Side-chain replacements in a minibinder against RelE

A tyrosine on a β-strand, with a histidine and a lysine-bearing loop nearby, marks the binding site studied on the addiction module toxin RelE from Puniceicoccales. The binder was a helical protein of 91 residues. All structures and effects of sequence changes were inferred by computation, and none was measured.

Target sequence: MFTIYYDGEAETLIEELSAKARAEELNRDEKDLYRKIRKALQYLETNPRHPGLSSHEIDVLTEKYGVRIWESYLENKKAGARRMFWIYGPETKEITIVGIEKHPEPGRGFARVKLATKAIKRANDNQKRPKK

Starting binder: DKEFEKLFKKLSDYDPEEIKKHLPKFIAKIDEVAKKSPELAIKGFRYLVADGVPKSWIKEELARRFGGDKEKLELHERYAKQAFEEVVAEQ

A model of the two together, with the target as the first chain:
């Protein structure tokens, strides 16, 4: 079981959707997105390798940020399908959501993807610390 | 090359499992254009890497296709490495 944290704009989005859900103010598109996010988070919490997530490491983002960056799908894999980016950590049995974005255009890849960095920096620092 | 661009634009139509099934035809096209242009071959690998195709899947398919031809295997591995480095530098 993993404890799920959120960083940056992903945190803002999830907090806004949660507040709207409690107030019964979600519109149709927001209800759909929130449902998909909650389902994906349930899977991540219990099994990040769940087939429904199609989780894959994104090598170019891992190289850019210095920690393993994972992508999971929120919906069926079509052009514009939304993706959730996450890392293990910063601490043991934690997962941090660092981005929620649409799939990038062909040939441009993940060049325009910008991830939240607080948890990533902390995870990087943990990797560099000597163990006692 | 018109056929090259048409094929590689279809990458966004596939999920990761479908990309793995179609990877052999992308690698075959890269091998075909490599006869004419190292630059086109590297561009093909850039499409794959930029679209998030795992390096391990690319390496596995190169070994499957070119394992009997050490020179071709090493050449394509070099092109894939250069493509990865170029895409990362653009991040």
């Amino acid at each position: 079981m993993f404890t799920i944290y959120y960083d940056g704009e992903a945190e803002t989005l999830i907090e806004e959707l949660s507040a709207k859900a409690r107030a019964e103010e979600l519109n149709r598109d927001e209800k759909d997105l929130y449902r998909k996010i909650r389902k994906a988070l349930q899977y991540l919490e219990t099994n990040p390798r769940h087939p429904g997530l199609s989780s894959h490491e994104i090598d170019v983002l891992t190289e850019k940020y210095g920690v393993r960056i994972w992508e999971s799908y929120l919906e069926n894999k079509k052009a514009g399908a939304r993706r959730m980016f996450w890392i293990y950590g910063p601490e043991t049995k934690e997962i941090t959501i660092v981005g929620i974005e649409k799939h990038p255009e062909p040939g441009r890849g993940f060049a325009r993807v910008k991830l939240a960095t607080k948890a990533i920096k902390r995870a990087n620092d943990n990797q560099k610390r000597p163990k006692k | 090359d018109k056929e090259f661009e048409k094929l590689f634009k279809k990458l966004s139509d596939y999920d990761p499992e479908e990309i793995k099934k179609h990877l052999p035809k992308f690698i075959a096209k890269i091998d075909e254009v490599a006869k004419k242009s190292p630059e086109l071959a590297i561009k093909g690998f850039r499409y794959l890497v930029a679209d998030g195709v795992p390096k391990s899947w690319i390496k596995e398919e190169l070994a499957r296709r070119f394992g009997g031809d050490k020179e071709k295997l090493e050449l394509h591995e070099r092109y894939a490495k250069q493509a990865f480095e170029e895409v990362v530098a653009e991040q």

In the starting model, binder Pro16 lay against target His56, Tyr73 and Lys77. Binder Phe84, Val87 and Val88 met the target helix around Val60, and the backbone of binder Ala50 hydrogen-bonded to that of target Phe110. Each variant was compared with the template, the best design up to that point. All replacements were in the binder.

Changing Pro16 to Met, Lys55 to Leu and Phe84 to His together was predicted to impair binding. Besides Pro16, this altered the residues touching target Asp59, Val60 and Glu63. No reliable complex was obtained, and the loss could not be assigned to one replacement.

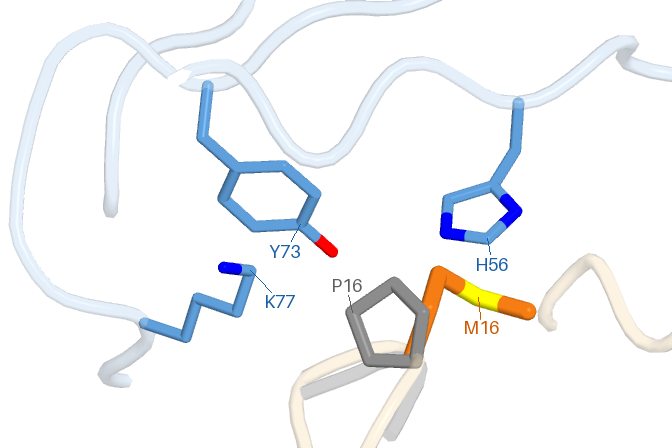
Pro16 to Met, overlaid on the template's pose near target His56, Tyr73 and Lys77, with the old side chain gray, the new one orange and target residues blue. Only one of the repeated predictions is pictured each time, with dashes for its possible hydrogen bonds; the text counts only contacts that most of the models share.

Pro16 to Ala alone was also predicted to impair binding, and left the binder's placement uncertain. A methyl group probably offered too little surface to replace the proline ring against target His56, Tyr73 and Lys77.

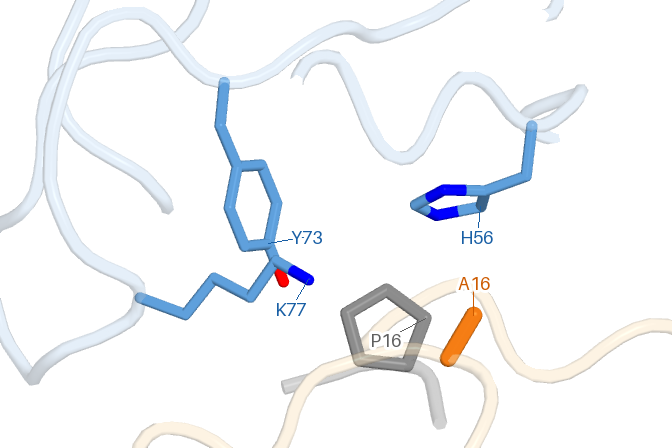
Pro16 to Ala beside target His56, Tyr73 and Lys77.

Pro16 to Ile was predicted to improve binding. In the binder's second helix, isoleucine gave up target Lys77 but kept His56 and Tyr73, adding a backbone hydrogen bond to the tyrosine. Binder Asp15 also came to rest on Tyr73. A branched hydrocarbon plausibly suited these aromatic rings, and unlike proline it has a backbone NH. This variant became the template.

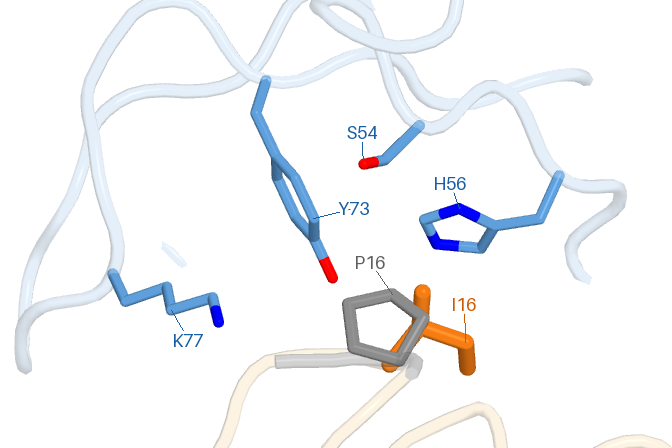
Pro16 to Ile with target Ser54, His56, Tyr73 and Lys77.

Combining Ile16 to Pro, Ala50 to Glu and Asp51 to Asn was predicted to impair binding severely. The variant undid the preceding gain and changed the third helix, where Asp51 had only skirted the target's Pro106 loop. No dependable model emerged to separate these effects.

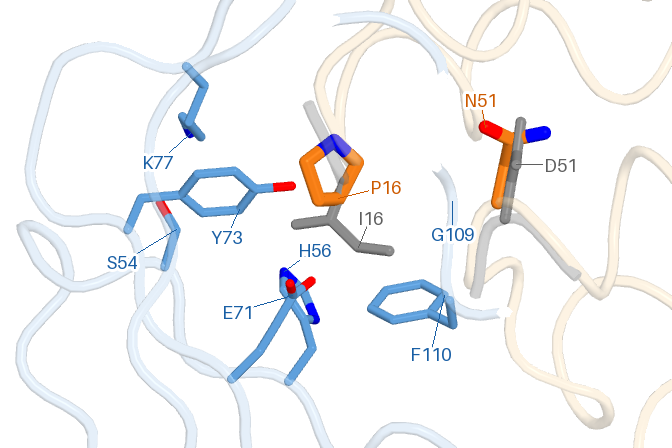
Ile16 to Pro and Asp51 to Asn, with target residues including His56, Tyr73 and Phe110.

For Phe84 to Arg, the prediction was impaired binding. The ring, in the fifth helix, had covered target Asp59, Val60 and Glu63. Arginine formed salt bridges with both acids but left Val60, and packing was lost between binder Ile16 and target Tyr73 and between binder Lys55 and target Asp59. Exposed charge pairs apparently did not repay the lost nonpolar contact.

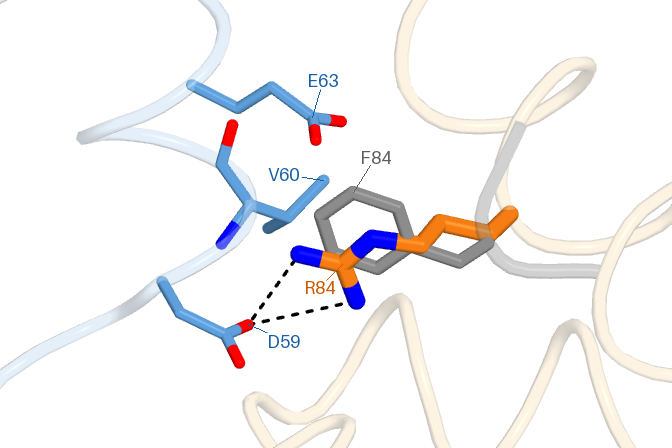
Phe84 to Arg facing target Asp59, Val60 and Glu63.

Ile16 to Lys, Ala50 to Glu and Phe84 to Tyr were jointly predicted to impair binding greatly. They added charge or polarity opposite target Tyr73, Phe110 and Val60, respectively, but no credible complex was available to show which mattered.

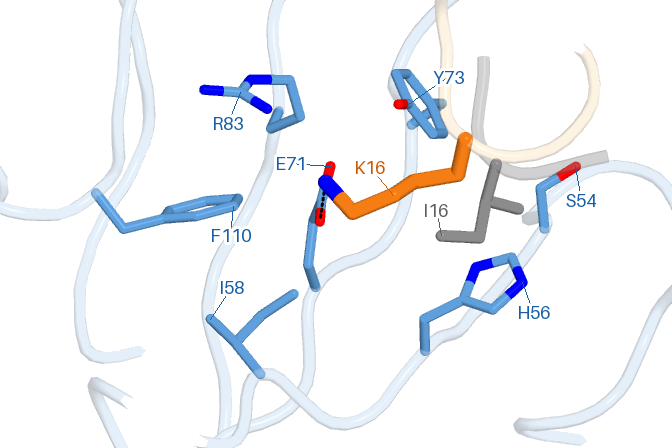
Ile16 to Lys among target residues including His56, Glu71 and Tyr73.

On its own, Ile16 to Lys was predicted to impair binding. Lysine retained the contact with target His56 and the backbone hydrogen bond to Tyr73, and reached Glu71 in a salt bridge. It no longer packed on the tyrosine, however, suggesting that compact nonpolar bulk was worth more here than a charge pair.

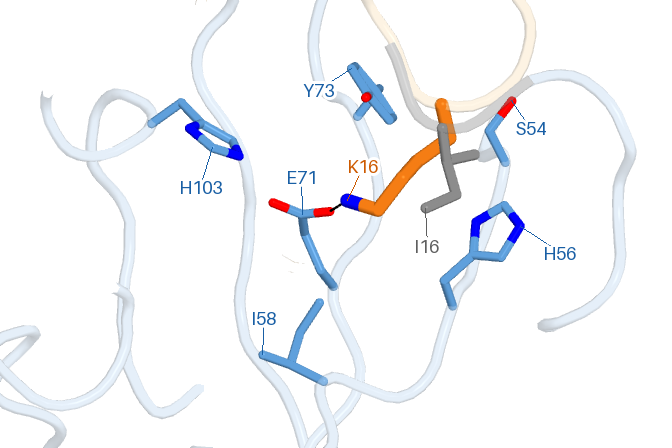
Ile16 to Lys near target His56, Glu71 and Tyr73.

Ala50 to Leu, Lys55 to Phe and Gln91 to Phe brought a large predicted impairment. In the template, binder Lys55 in the fourth helix had touched target Asp59, while the terminal Gln91 only grazed Lys64 and Arg112. Greasy side chains may have been poor partners for these charged residues, but the binder could not be placed reliably.

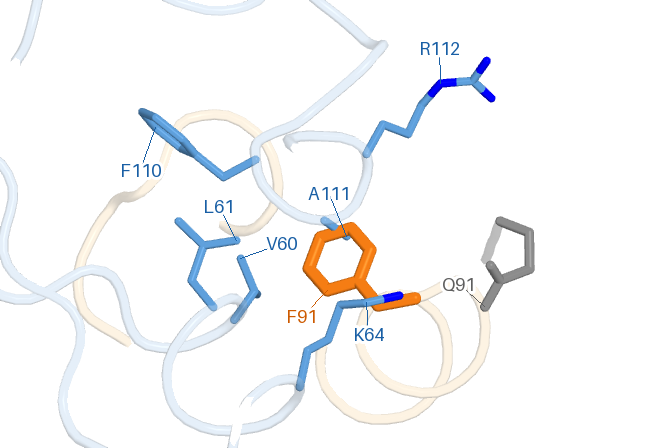
Gln91 to Phe, overlaid on the template's pose near target Lys64, Phe110 and Arg112.

The set of Ile16 to Tyr, Ala50 to Glu and Phe84 to Tyr was likewise predicted to impair binding sharply. Tyrosine put a larger, more polar group where isoleucine had met target His56 and Tyr73. Its share of the loss was unknown, and no trustworthy pose was found.

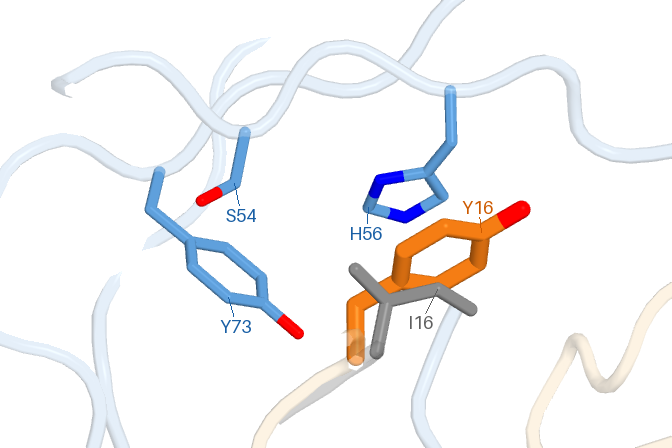
Ile16 to Tyr beside target Ser54, His56 and Tyr73.

Val88 to Ala was enough for a severe predicted impairment of binding. The valine had sat one helical turn from binder Phe84, against target Val60 and Glu63. Trimming its methyl branches left no well-defined complex, presumably because they completed the nonpolar cover over Val60.

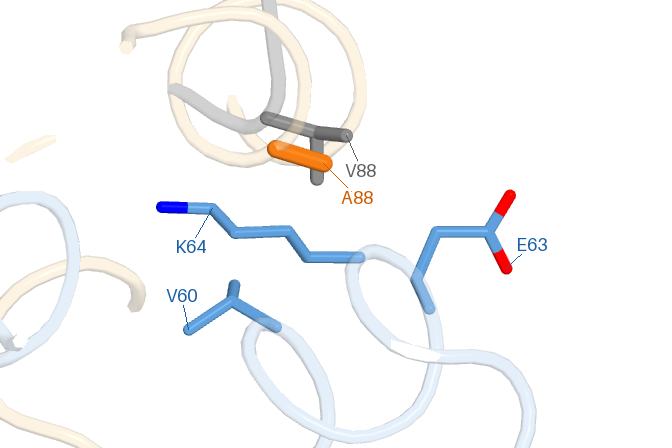
Val88 to Ala opposite target Val60, Glu63 and Lys64.

Ala50 to Glu, taken singly, was predicted to impair binding. The backbone hydrogen bond to target Phe110 survived, but binder Val88 lost its packing on target Val60. A carboxylate may have fitted poorly beside the phenylalanine, and it may have contributed to the losses in the earlier combinations containing it.

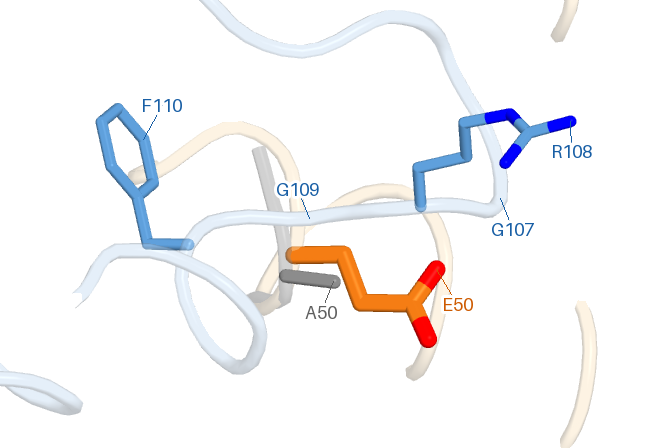
Ala50 to Glu alongside target Gly107, Arg108, Gly109 and Phe110.

Binding was also predicted to be impaired by Lys9 to Phe. The lysine, in the first helix, had rested on target Pro106, whereas the ring merely brushed Pro106 and Gly107, and binder Tyr47 lost contact with Gly107. The flexible chain seemed to follow this loop better than a rigid ring.

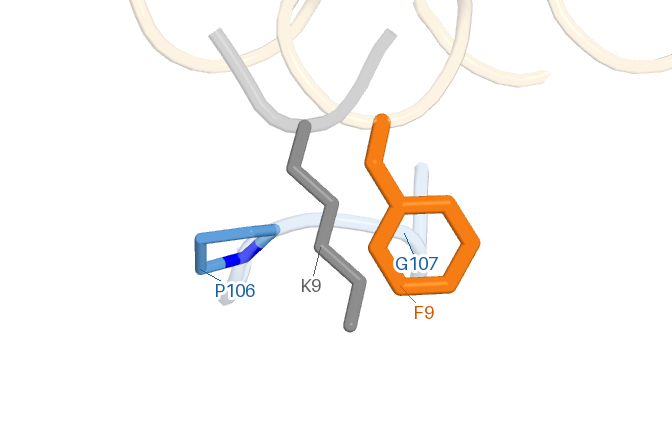
Lys9 to Phe near target Pro106 and Gly107.

Phe84 to Gly was predicted to impair binding drastically. It removed the entire side chain from target Asp59, Val60 and Glu63, and the model gave no settled arrangement. Glycine's poor helix propensity may have compounded the loss.

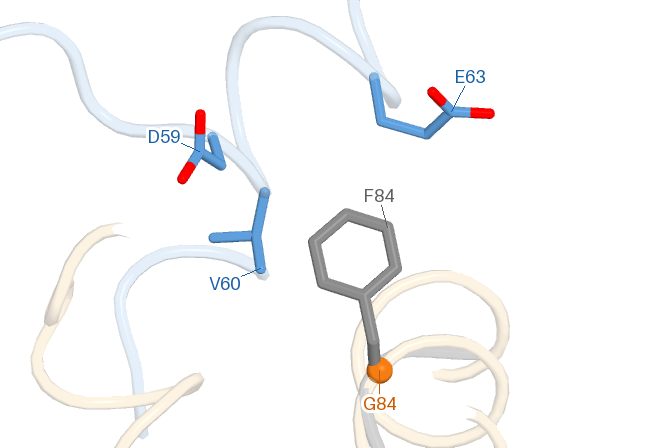
Phe84 to Gly, overlaid on the template's pose at target Asp59, Val60 and Glu63.

A large impairment was predicted for Phe84 to Pro as well, again without a convincing complex. Proline probably could not span the same target surface, and within a helix it also breaks the backbone hydrogen-bond pattern.

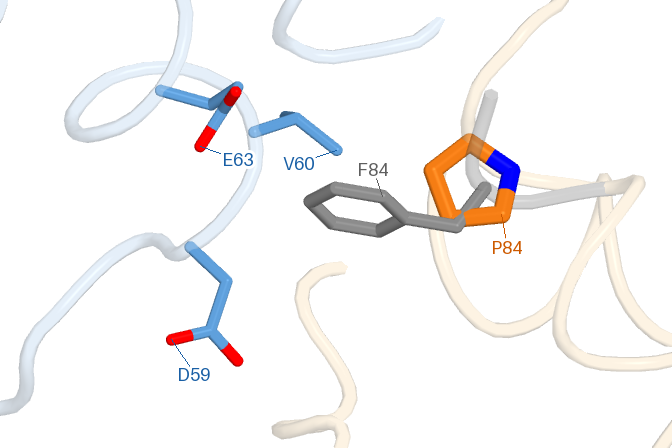
Phe84 to Pro, overlaid on the template's pose at target Asp59, Val60 and Glu63.

Asp15 to Arg was predicted to improve binding greatly. The aspartate, in the loop before the second helix, had packed only on target Tyr73. Arginine kept that contact, lay along Lys78, and hydrogen-bonded to Ser54 and the backbone of Glu75. Its length and hydrogen-bond donors probably let it reach partners unavailable to a short acid. Binder Glu17 also bonded to target Ser54, and binder Gln91 engaged target Val60 and Lys64, while contacts with target Pro106 and Gly107 were lost. The variant was adopted as the template.

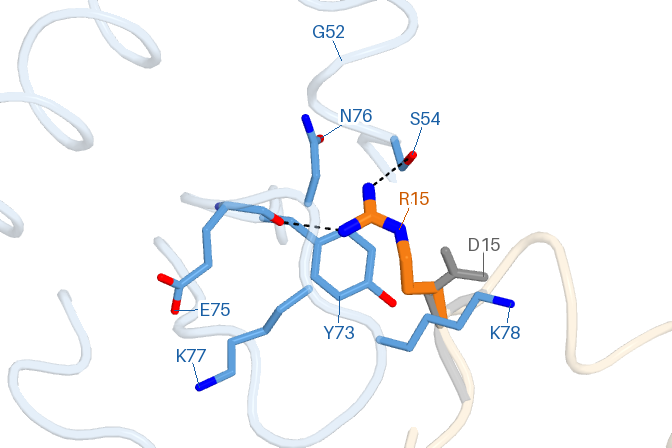
Asp15 to Arg with target residues including Ser54, Tyr73, Glu75 and Lys78.

Lys2 to Glu, Val49 to Thr and Ala50 to Val were together predicted to improve binding. Position 2 had no lasting target contact before or after. Binder positions 49 and 50 had only grazed target Val60 and Phe110; now Thr49 packed on Val60, and Val50 packed on Gly109 with a backbone hydrogen bond to Phe110. Binder Asp13, Val87 and Val88 gained contacts with target Gly80, Phe110 and Lys64, respectively, although some packing elsewhere lapsed, including that of binder Ile16 on target Tyr73. Small branched side chains may have seated the third helix more closely, but no replacement was isolated. All three entered the template.

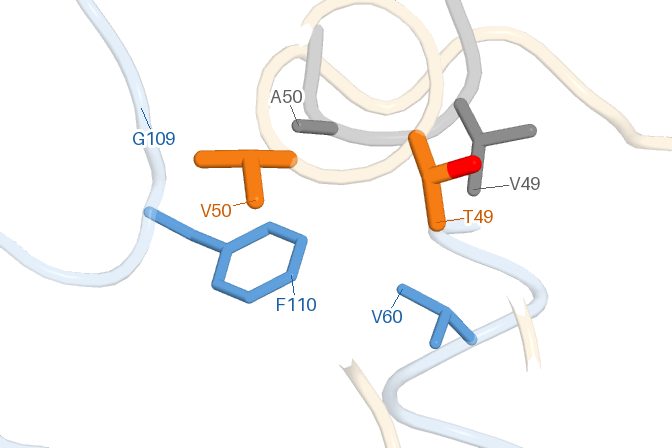
Ala50 to Val and Val49 to Thr against target Val60, Gly109 and Phe110.

Asp13 to Trp, Ile16 to Glu and Val87 to Phe were predicted to cause a severe impairment of binding. They added bulk at the backbone contact with target Gly80, charge beside His56, and a larger group against Val60 and Phe110. Without a reliable structure, the cause remained open.

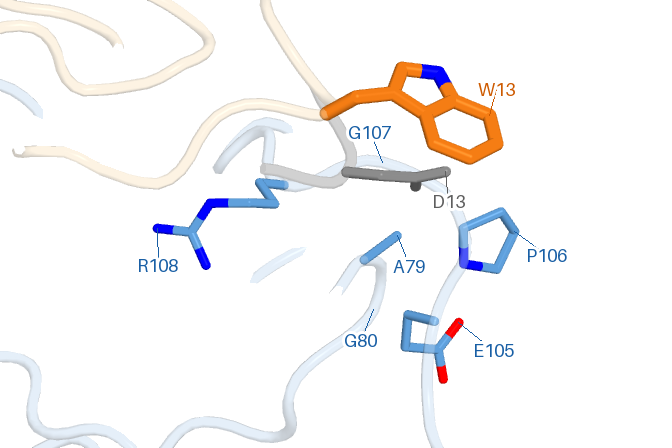
Asp13 to Trp near target residues including Ala79, Gly80 and Pro106.

With Asp13 to Lys, Glu17 to Tyr and Gln91 to Glu, binding was predicted to be impaired. Binder Tyr17 packed on target Ser54, and binder Glu91 and Glu18 formed salt bridges with target Arg108 and Lys78, respectively. However, the binder shifted, Lys13 lacked the backbone hydrogen bond to target Gly80, and binder Thr49 and Val50 lost their hold on target Val60, Gly109 and Phe110. These losses apparently outweighed the new charge pairs, and the template was retained.

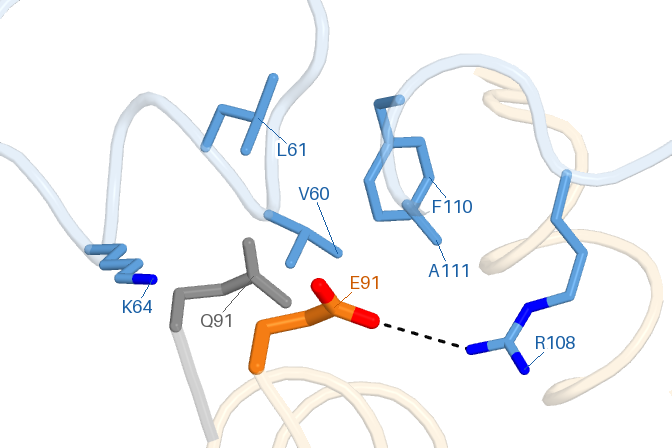
Gln91 to Glu among target residues including Lys64, Arg108 and Phe110.

The best design overall carried Lys2 to Glu, Asp15 to Arg, Pro16 to Ile, Val49 to Thr and Ala50 to Val. It was predicted to bind far better than the starting binder, with a confidently modelled interface.

Final binder: DEEFEKLFKKLSDYRIEEIKKHLPKFIAKIDEVAKKSPELAIKGFRYLTVDGVPKSWIKEELARRFGGDKEKLELHERYAKQAFEEVVAEQ

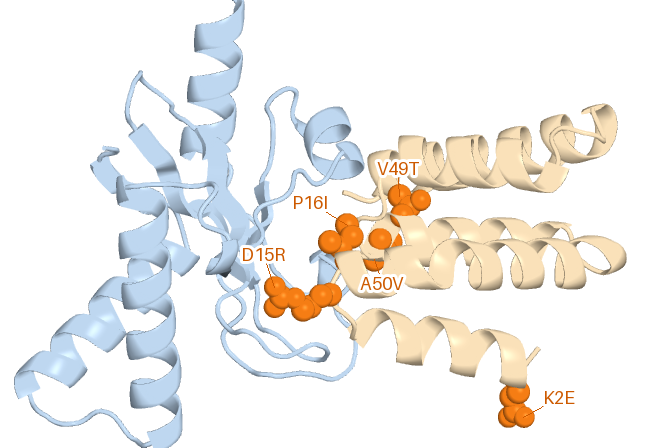
The final complex, with the target pale blue, the binder pale orange and side chains that differ from the start as orange spheres.

The predictions favored a binder that held both the Tyr73 region and the Val60 helix of the target. Near target Ser54, His56 and Tyr73, they favored a long hydrogen-bond donor at binder position 15 (Arg) and a branched nonpolar residue at 16 (Ile). Over target Val60, binder position 84 did best with Phe and 88 with Val, accompanied by Val87. Small branched residues at binder positions 49 and 50 were favored as part of a combined change, and backbone hydrogen bonds to target Asp59, Lys78, Gly80 and Phe110 completed the modelled interface.

The predictions disfavored shrinking binder positions 84 or 88, proline at 84, alanine at 16, glutamate at 50 and phenylalanine at 9. Although the site is rich in charged residues, variants that traded close packing for salt bridges were consistently predicted to bind less well.